Substitutions in a nanobody designed against ribosomal protein bS20

The target, small ribosomal subunit protein bS20: MANHKSALKAARQSVLKRQRNRAARTRMRGQIKKLRQAVASGDNKLAVELLAPTISLLDRSAQSGTIHRNTAGRTKSRLTRHVNNMAAPTTSA

The starting nanobody (VHH): QVQLVESGGGLVQAGGTLKLSCAASGSTSGIYRMAWYRQAPGKQRELVASILDDGTIYYADSVKGRFTISKDNAENTLYLRMNSLKPEDTAVYYCKASLEEYGRPYAYWGQGTQVTVSS

Predicted starting complex, target first:
Amino acid sequence: MANHKSALKAARQSVLKRQRNRAARTRMRGQIKKLRQAVASGDNKLAVELLAPTISLLDRSAQSGTIHRNTAGRTKSRLTRHVNNMAAPTTSA
Amino acid sequence: QVQLVESGGGLVQAGGTLKLSCAASGSTSGIYRMAWYRQAPGKQRELVASILDDGTIYYADSVKGRFTISKDNAENTLYLRMNSLKPEDTAVYYCKASLEEYGRPYAYWGQGTQVTVSS
């Protein structure tokens, strides 16, 4: 006879895990969006302030499997480059 | 180096619609942000809308819901569709491209196109 309590516990744990994973992705995407919006709006000060927390969250997200590490690496590189280019003195040709 | 040429400005009555274009030519591969700014007489140039190379879009609060920015990457042309125009939208509209070349950030501006909205 199958262990009915064990099957119910496994089903409940699976639901909770999916909820936590969805929440983690939402937090990560929200932080990335804030930084992207700062770059788009030209808010250099905010973009510089948001960079380190966003990189940290991407690193933690890759470590936890929320995002593949290769995708995290590409995203970090692109965001870092855009923020650095915003913060550096511009040369008008 | 990048050249930007705006077009599509003109005189329109309040409530009307205009579509601005900004054709980019030259060394455009490093562009990561394009934007529309406007400058009314006696005022500072202000950001209207922008678009990043990843598709992220920003609008100033004064134009949200009325203006739509878009970019045709094949034509290297930035657009601004302006609906429900108000006399307050009267300004010279400028296209800006932000890019990185040879490890340095550059900004290029167009010459501007006049938009006049009559009451």

Numbering runs sequentially along each chain, not by an antibody scheme. The site spans helical target residues R36 to S41, helical residues around R81, H82 and N85, and the loop that follows. The binder's CDR1 and CDR2 reach both helical patches, while CDR3 lies along the second and the loop. All structures and outcomes here are computed predictions about the interface, not measurements.

Problem: Step 1 is T28V+S50A. Binder T28 in CDR1 has no stable contact, while S50 in CDR2 hydrogen-bonds to the backbone of target A40. How does the variant rank?

Solution: It ranks better and becomes the running best. V28 stays out of the interface and A50 only grazes target A40. The serine's bond appears dispensable, but the contacts do not explain the gain.

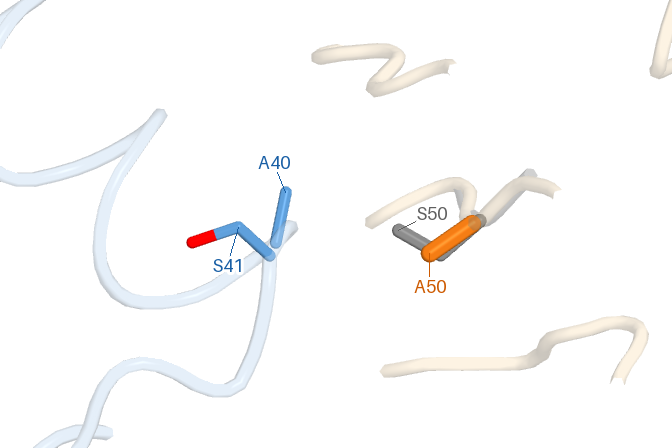
S50A beside target A40 and S41, with the old side chain gray, the new one orange and target residues blue. The close-ups each come from a single predicted structure, whose polar contacts are dashed; the description keeps to bonds found in a majority of the models.

Problem: Step 2 is P105T+Y106H, in CDR3. Binder P105 rests against target N85, and Y106 brushes target T90. What happens to predicted affinity?

Solution: Predicted affinity falls sharply. T105 hydrogen-bonds to target N85 and H106 meets target T91, but binder D53 loses its bond to target H82. Proline's rigidity may matter more than added hydrogen bonding.

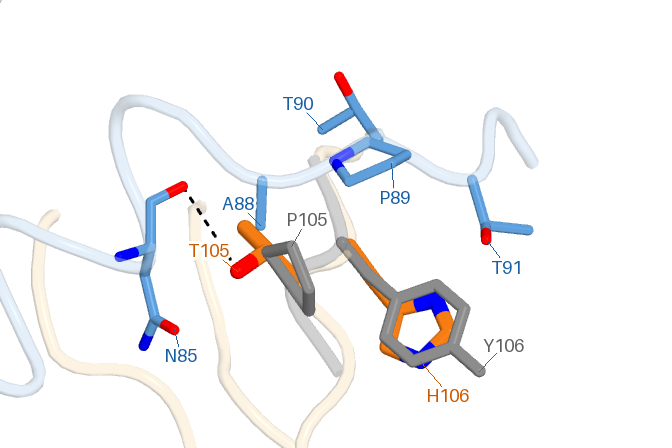
P105T+Y106H near target N85, T90 and T91.

Problem: Step 3 is Y32L. The binder's CDR1 tyrosine lies against target H82 and N85. How does leucine compare?

Solution: The calculation favors it, and it is carried forward. L32 contacts target R81 and N85. Binder L52 now reaches target H82 and the backbone of binder L99 bonds to target N85, though binder E100 loses some packing. A smaller side chain probably lets the neighboring loops settle against the helix.

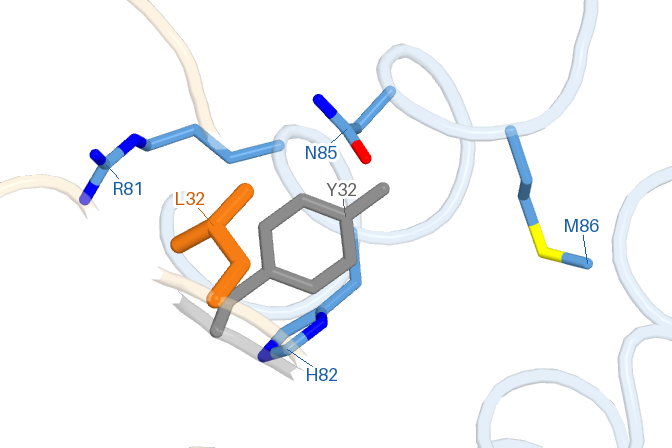
Y32L with target R81, H82 and N85.

Problem: Step 4 is R33K+L52A. Binder R33 in CDR1 hydrogen-bonds to the backbone of target V39 and A40, and L52 in CDR2 touches target R36, V39, A40 and H82. What follows?

Solution: The design ranks far worse and cannot be placed reliably on the target. Lysine may not reproduce arginine's spread of hydrogen-bond donors, and alanine is probably too short to bridge the helical patches.

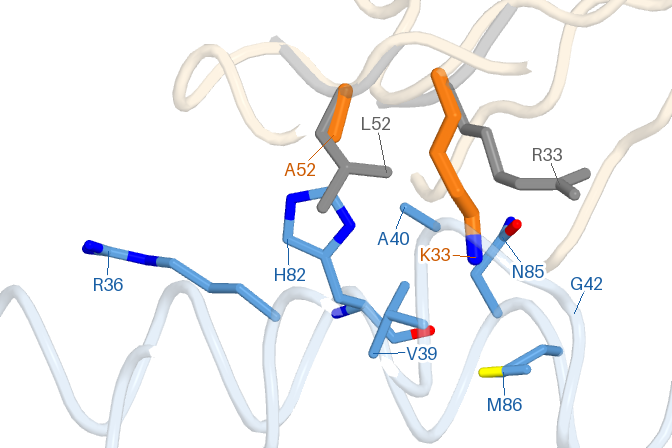
R33K+L52A laid onto the earlier pose, near target V39, A40 and H82.

Problem: Step 5 is S98P. Binder S98 in CDR3 makes only glancing contact with target N85. What does proline do here?

Solution: It is predicted to be severely damaging, and no dependable binding arrangement emerges. Proline restricts the backbone and removes its amide hydrogen, which may distort the base of CDR3.

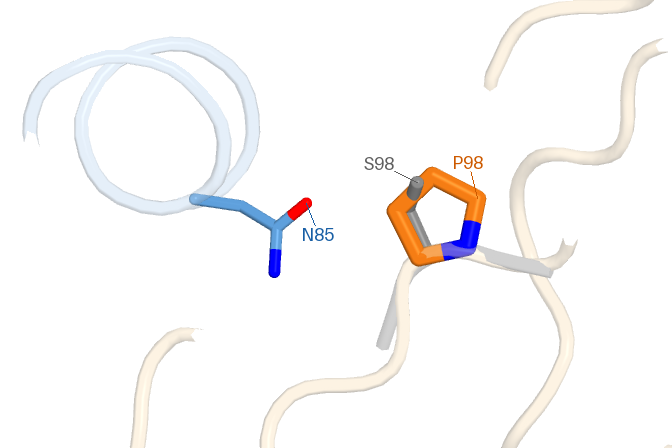
S98P laid onto the earlier pose, beside target N85.

Problem: Step 6 is G30R+S98R. Binder G30 in CDR1 has no lasting contact, and S98 skims target N85. How do the arginines fare?

Solution: Predicted affinity rises, giving a new running best. R98 hydrogen-bonds to the backbone of target N85 and A87 and leans on M86, while binder L52 and D54 lose packing against target R36. R30 finds no steady partner. R98, offering donors to carbonyls at the helix end, is the likelier contributor, although neither substitution is tested alone.

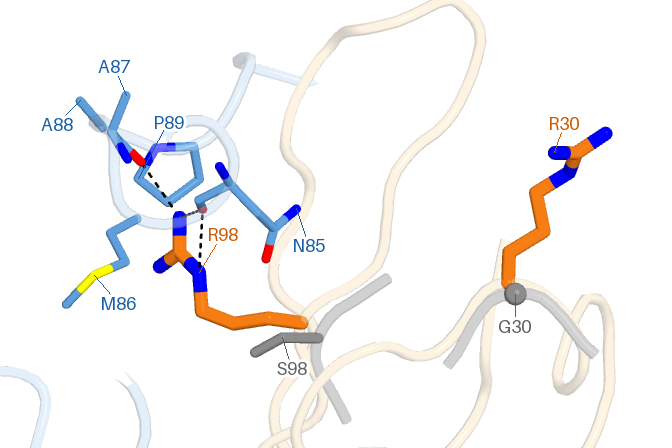
G30R+S98R with target N85, M86 and A87.

Problem: Step 7 is R33Y+Y106L. Binder R33 bonds to the backbone of target V39 and A40, and Y106 sits against target T90. Where does this pair rank?

Solution: It ranks far worse. Y33 touches target A40 without hydrogen bonding, and L106 only skims the target. Despite some new contacts, binder R98 and P105 lose bonds to the backbone of target A87 and T90, respectively. Lost backbone bonding plausibly explains the drop.

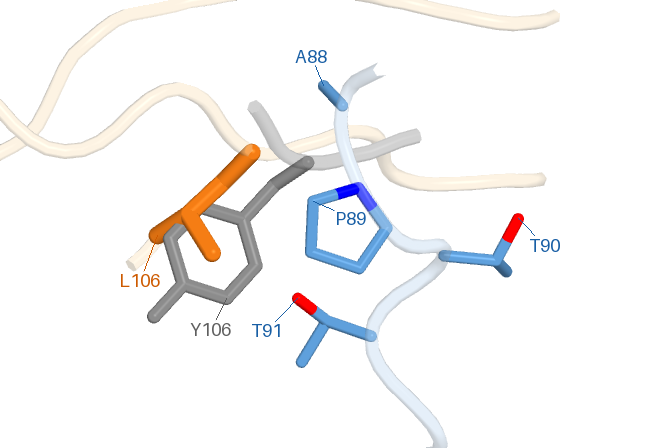
Y106L beside target A88 to T91.

Problem: Step 8 is L32F+R98D. Binder L32 contacts target R81 and N85, while R98 engages target N85, M86 and A87. What is the effect?

Solution: The calculation disfavors the pair. F32 meets target H82 and N85, as tyrosine did, and D98 has no stable contact. Binder E100 also loses its salt bridge to target R81. Aspartate cannot donate arginine's hydrogen bonds, and the ring may undo the fit that leucine allowed.

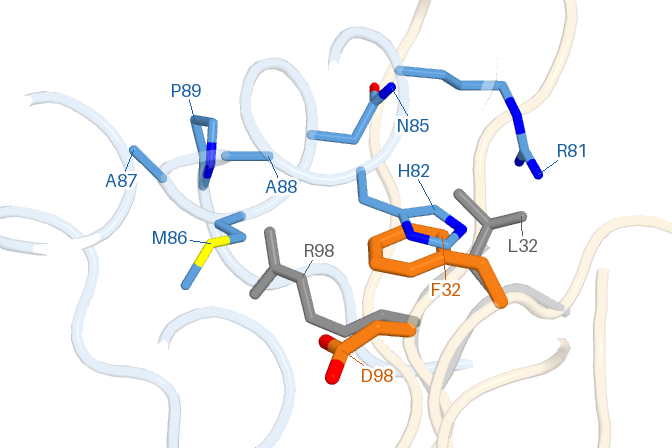
L32F+R98D with target R81, H82 and N85 to A87.

Problem: Step 9 is L99V+P105L. The backbone of binder L99 bonds to target N85, while P105 touches target N85 and A87 and bonds through its backbone to target T90. How does predicted affinity respond?

Solution: Predicted affinity falls steeply. V99 disengages, and L105 keeps only its contact with target N85. Since the bonds lost at both positions involve the binder's backbone, a change in CDR3 shape is a likely cause.

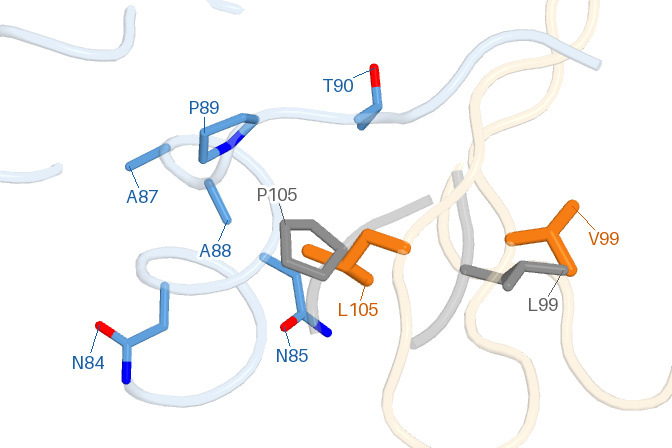
L99V+P105L near target N85, A87 and T90.

Problem: Step 10 is R33H+I57L. Binder R33 bonds to the backbone of target V39 and A40, and the backbone of I57 in CDR2 bonds to target Q37. How does the variant compare?

Solution: It ranks worse. L57 preserves the bond to target Q37, but H33 bonds only to target A40. Histidine's shorter reach may be responsible.

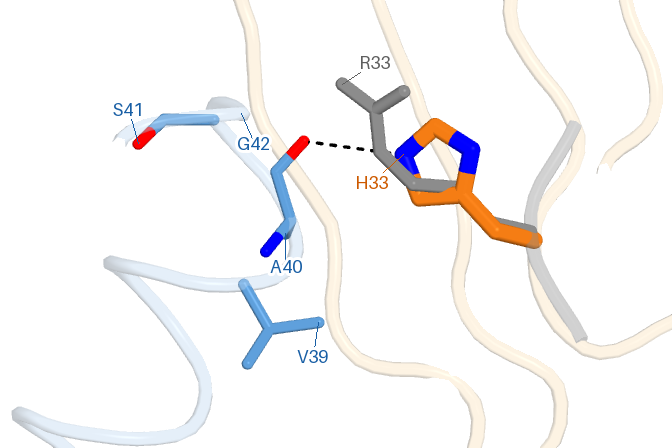
R33H beside target V39 and A40.

Problem: Step 11 is D54G+R104G. Binder D54 in CDR2 forms a salt bridge with target R36, and R104 in CDR3 lies against target T90. What do glycines do?

Solution: They are strongly disfavored by the calculation, which leaves the binder's placement uncertain. Removing a charge pair and loosening both loops could each contribute.

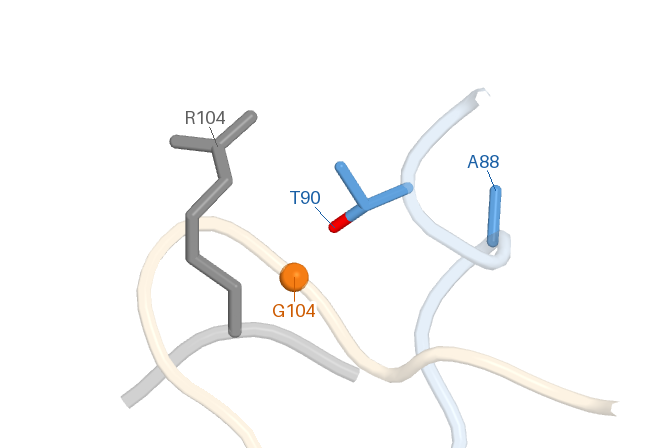
R104G laid onto the earlier pose, near target A88 and T90.

Problem: Step 12 is R33L+Y58Q. Binder R33 bonds to the target backbone at V39 and A40, and Y58 in CDR2 covers target A40 and S41. What is the result?

Solution: Predicted affinity falls a long way, and no convincing complex is modelled. Leucine's side chain cannot hydrogen-bond, and glutamine probably covers these small target residues less well than a flat ring.

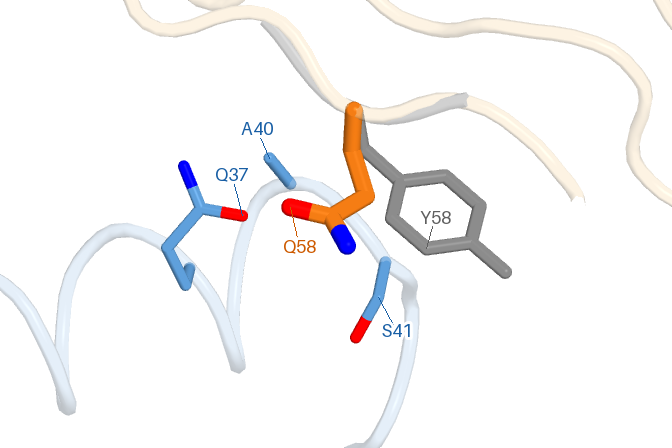
Y58Q laid onto the earlier pose, by target Q37, A40 and S41.

Problem: Step 13 is L32Q+Y58H. Binder L32 rests on target R81 and N85, and Y58 on target A40 and S41. How do more polar side chains fare?

Solution: Together they are predicted to be very damaging. The model settles on no trustworthy arrangement, perhaps because both positions depend on nonpolar surface for packing.

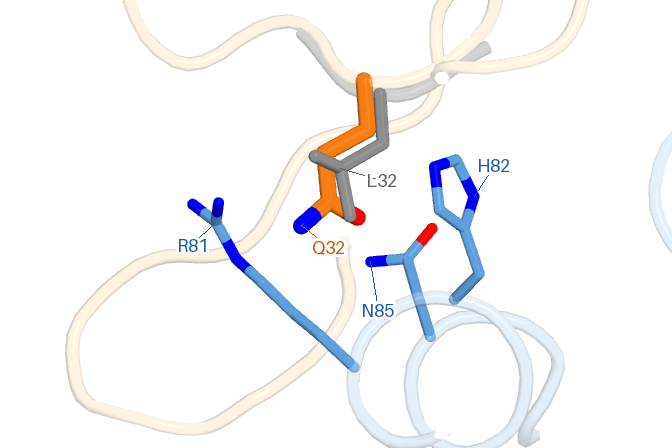
L32Q laid onto the earlier pose, by target R81, H82 and N85.

Problem: Step 14 is Y58L+L99Y. Binder Y58 contacts target A40 and S41, and the backbone of L99 bonds to target N85. What does the exchange do?

Solution: The variant ranks far worse, with its position on the target unresolved. Leucine may not replace the ring's broad face, while tyrosine could crowd CDR3.

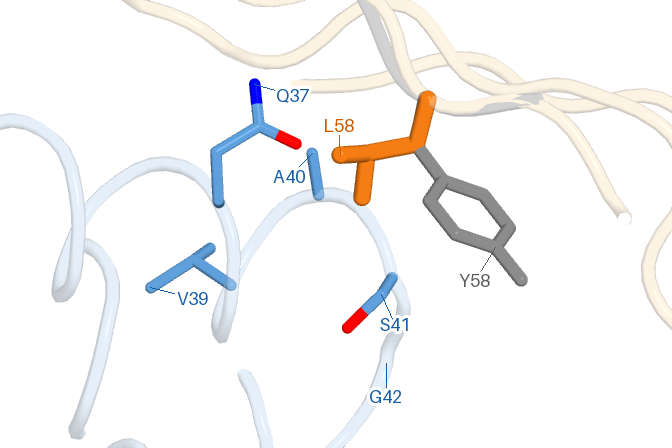
Y58L laid onto the earlier pose, near target A40 and S41.

Problem: Step 15 is T56N+Y106F. Binder T56 in CDR2 touches target R36, and Y106 touches target T90. How is this pair ranked?

Solution: The calculation strongly disfavors it. N56 keeps target R36 and adds a hydrogen bond to target Q37, while F106 shifts to target T91. Binder R98 gains a bond to target N85 but loses M86 and A87. A displaced target loop may outweigh the new bonds.

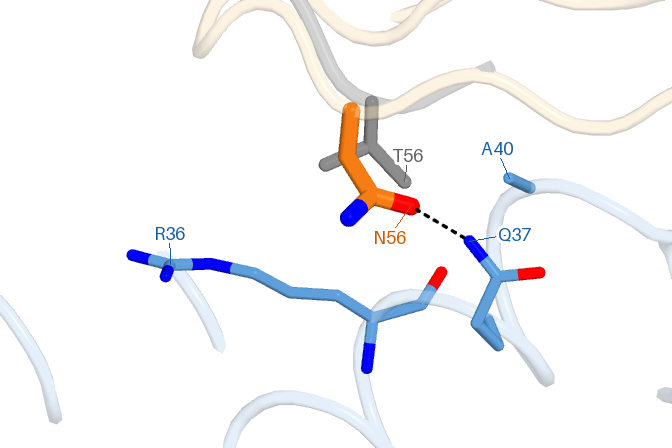
T56N with target R36, Q37 and A40.

Problem: Step 16 is R33S+P105V. Binder R33 bonds to the backbone of target V39 and A40, and P105 engages target N85, A87 and T90. What is predicted?

Solution: Predicted affinity falls greatly, and the complex cannot be modelled with confidence. Serine is probably too short to replace arginine, and valine lacks proline's backbone constraint.

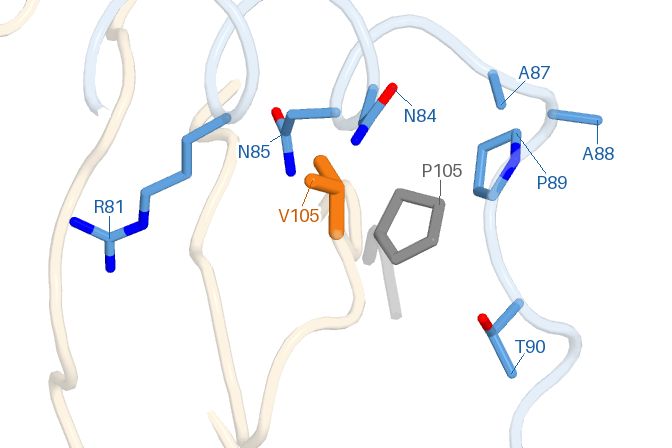
P105V laid onto the earlier pose, near target N85, A87 and T90.

The overall best design comes from step 6. It carries T28V+G30R+Y32L+S50A+S98R, ranks far better than the start and has a confidently predicted interface.

Its sequence: QVQLVESGGGLVQAGGTLKLSCAASGSVSRILRMAWYRQAPGKQRELVAAILDDGTIYYADSVKGRFTISKDNAENTLYLRMNSLKPEDTAVYYCKARLEEYGRPYAYWGQGTQVTVSS

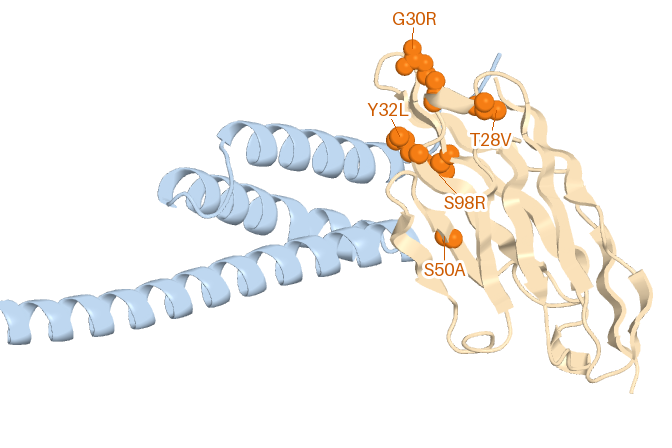
The final complex, with the target pale blue, the binder pale orange and the side chains that differ from the start as orange spheres.

The predictions favor a binder that hydrogen-bonds to this target's exposed backbone near both helix ends, with R33 reaching target V39 and A40, and R98 reaching target N85 and A87. They prefer leucine to tyrosine at binder position 32, the only gain traced to a single substitution. In CDR2, the favored design keeps hydrophobic L52 between the helical patches, acidic D54 opposite target R36 and aromatic Y58 over target A40 and S41. In CDR3, it pairs E100 with target R81 and holds P105 and Y106 along the target loop.

The calculation disfavors proline at binder position 98 and every tested variant that replaces R33, Y58, L99, P105 or Y106, although those replacements all come in pairs, so individual blame is uncertain. Overall, it favors preserving the backbone bonds and CDR3's fit over adding hydrogen bonds at their expense.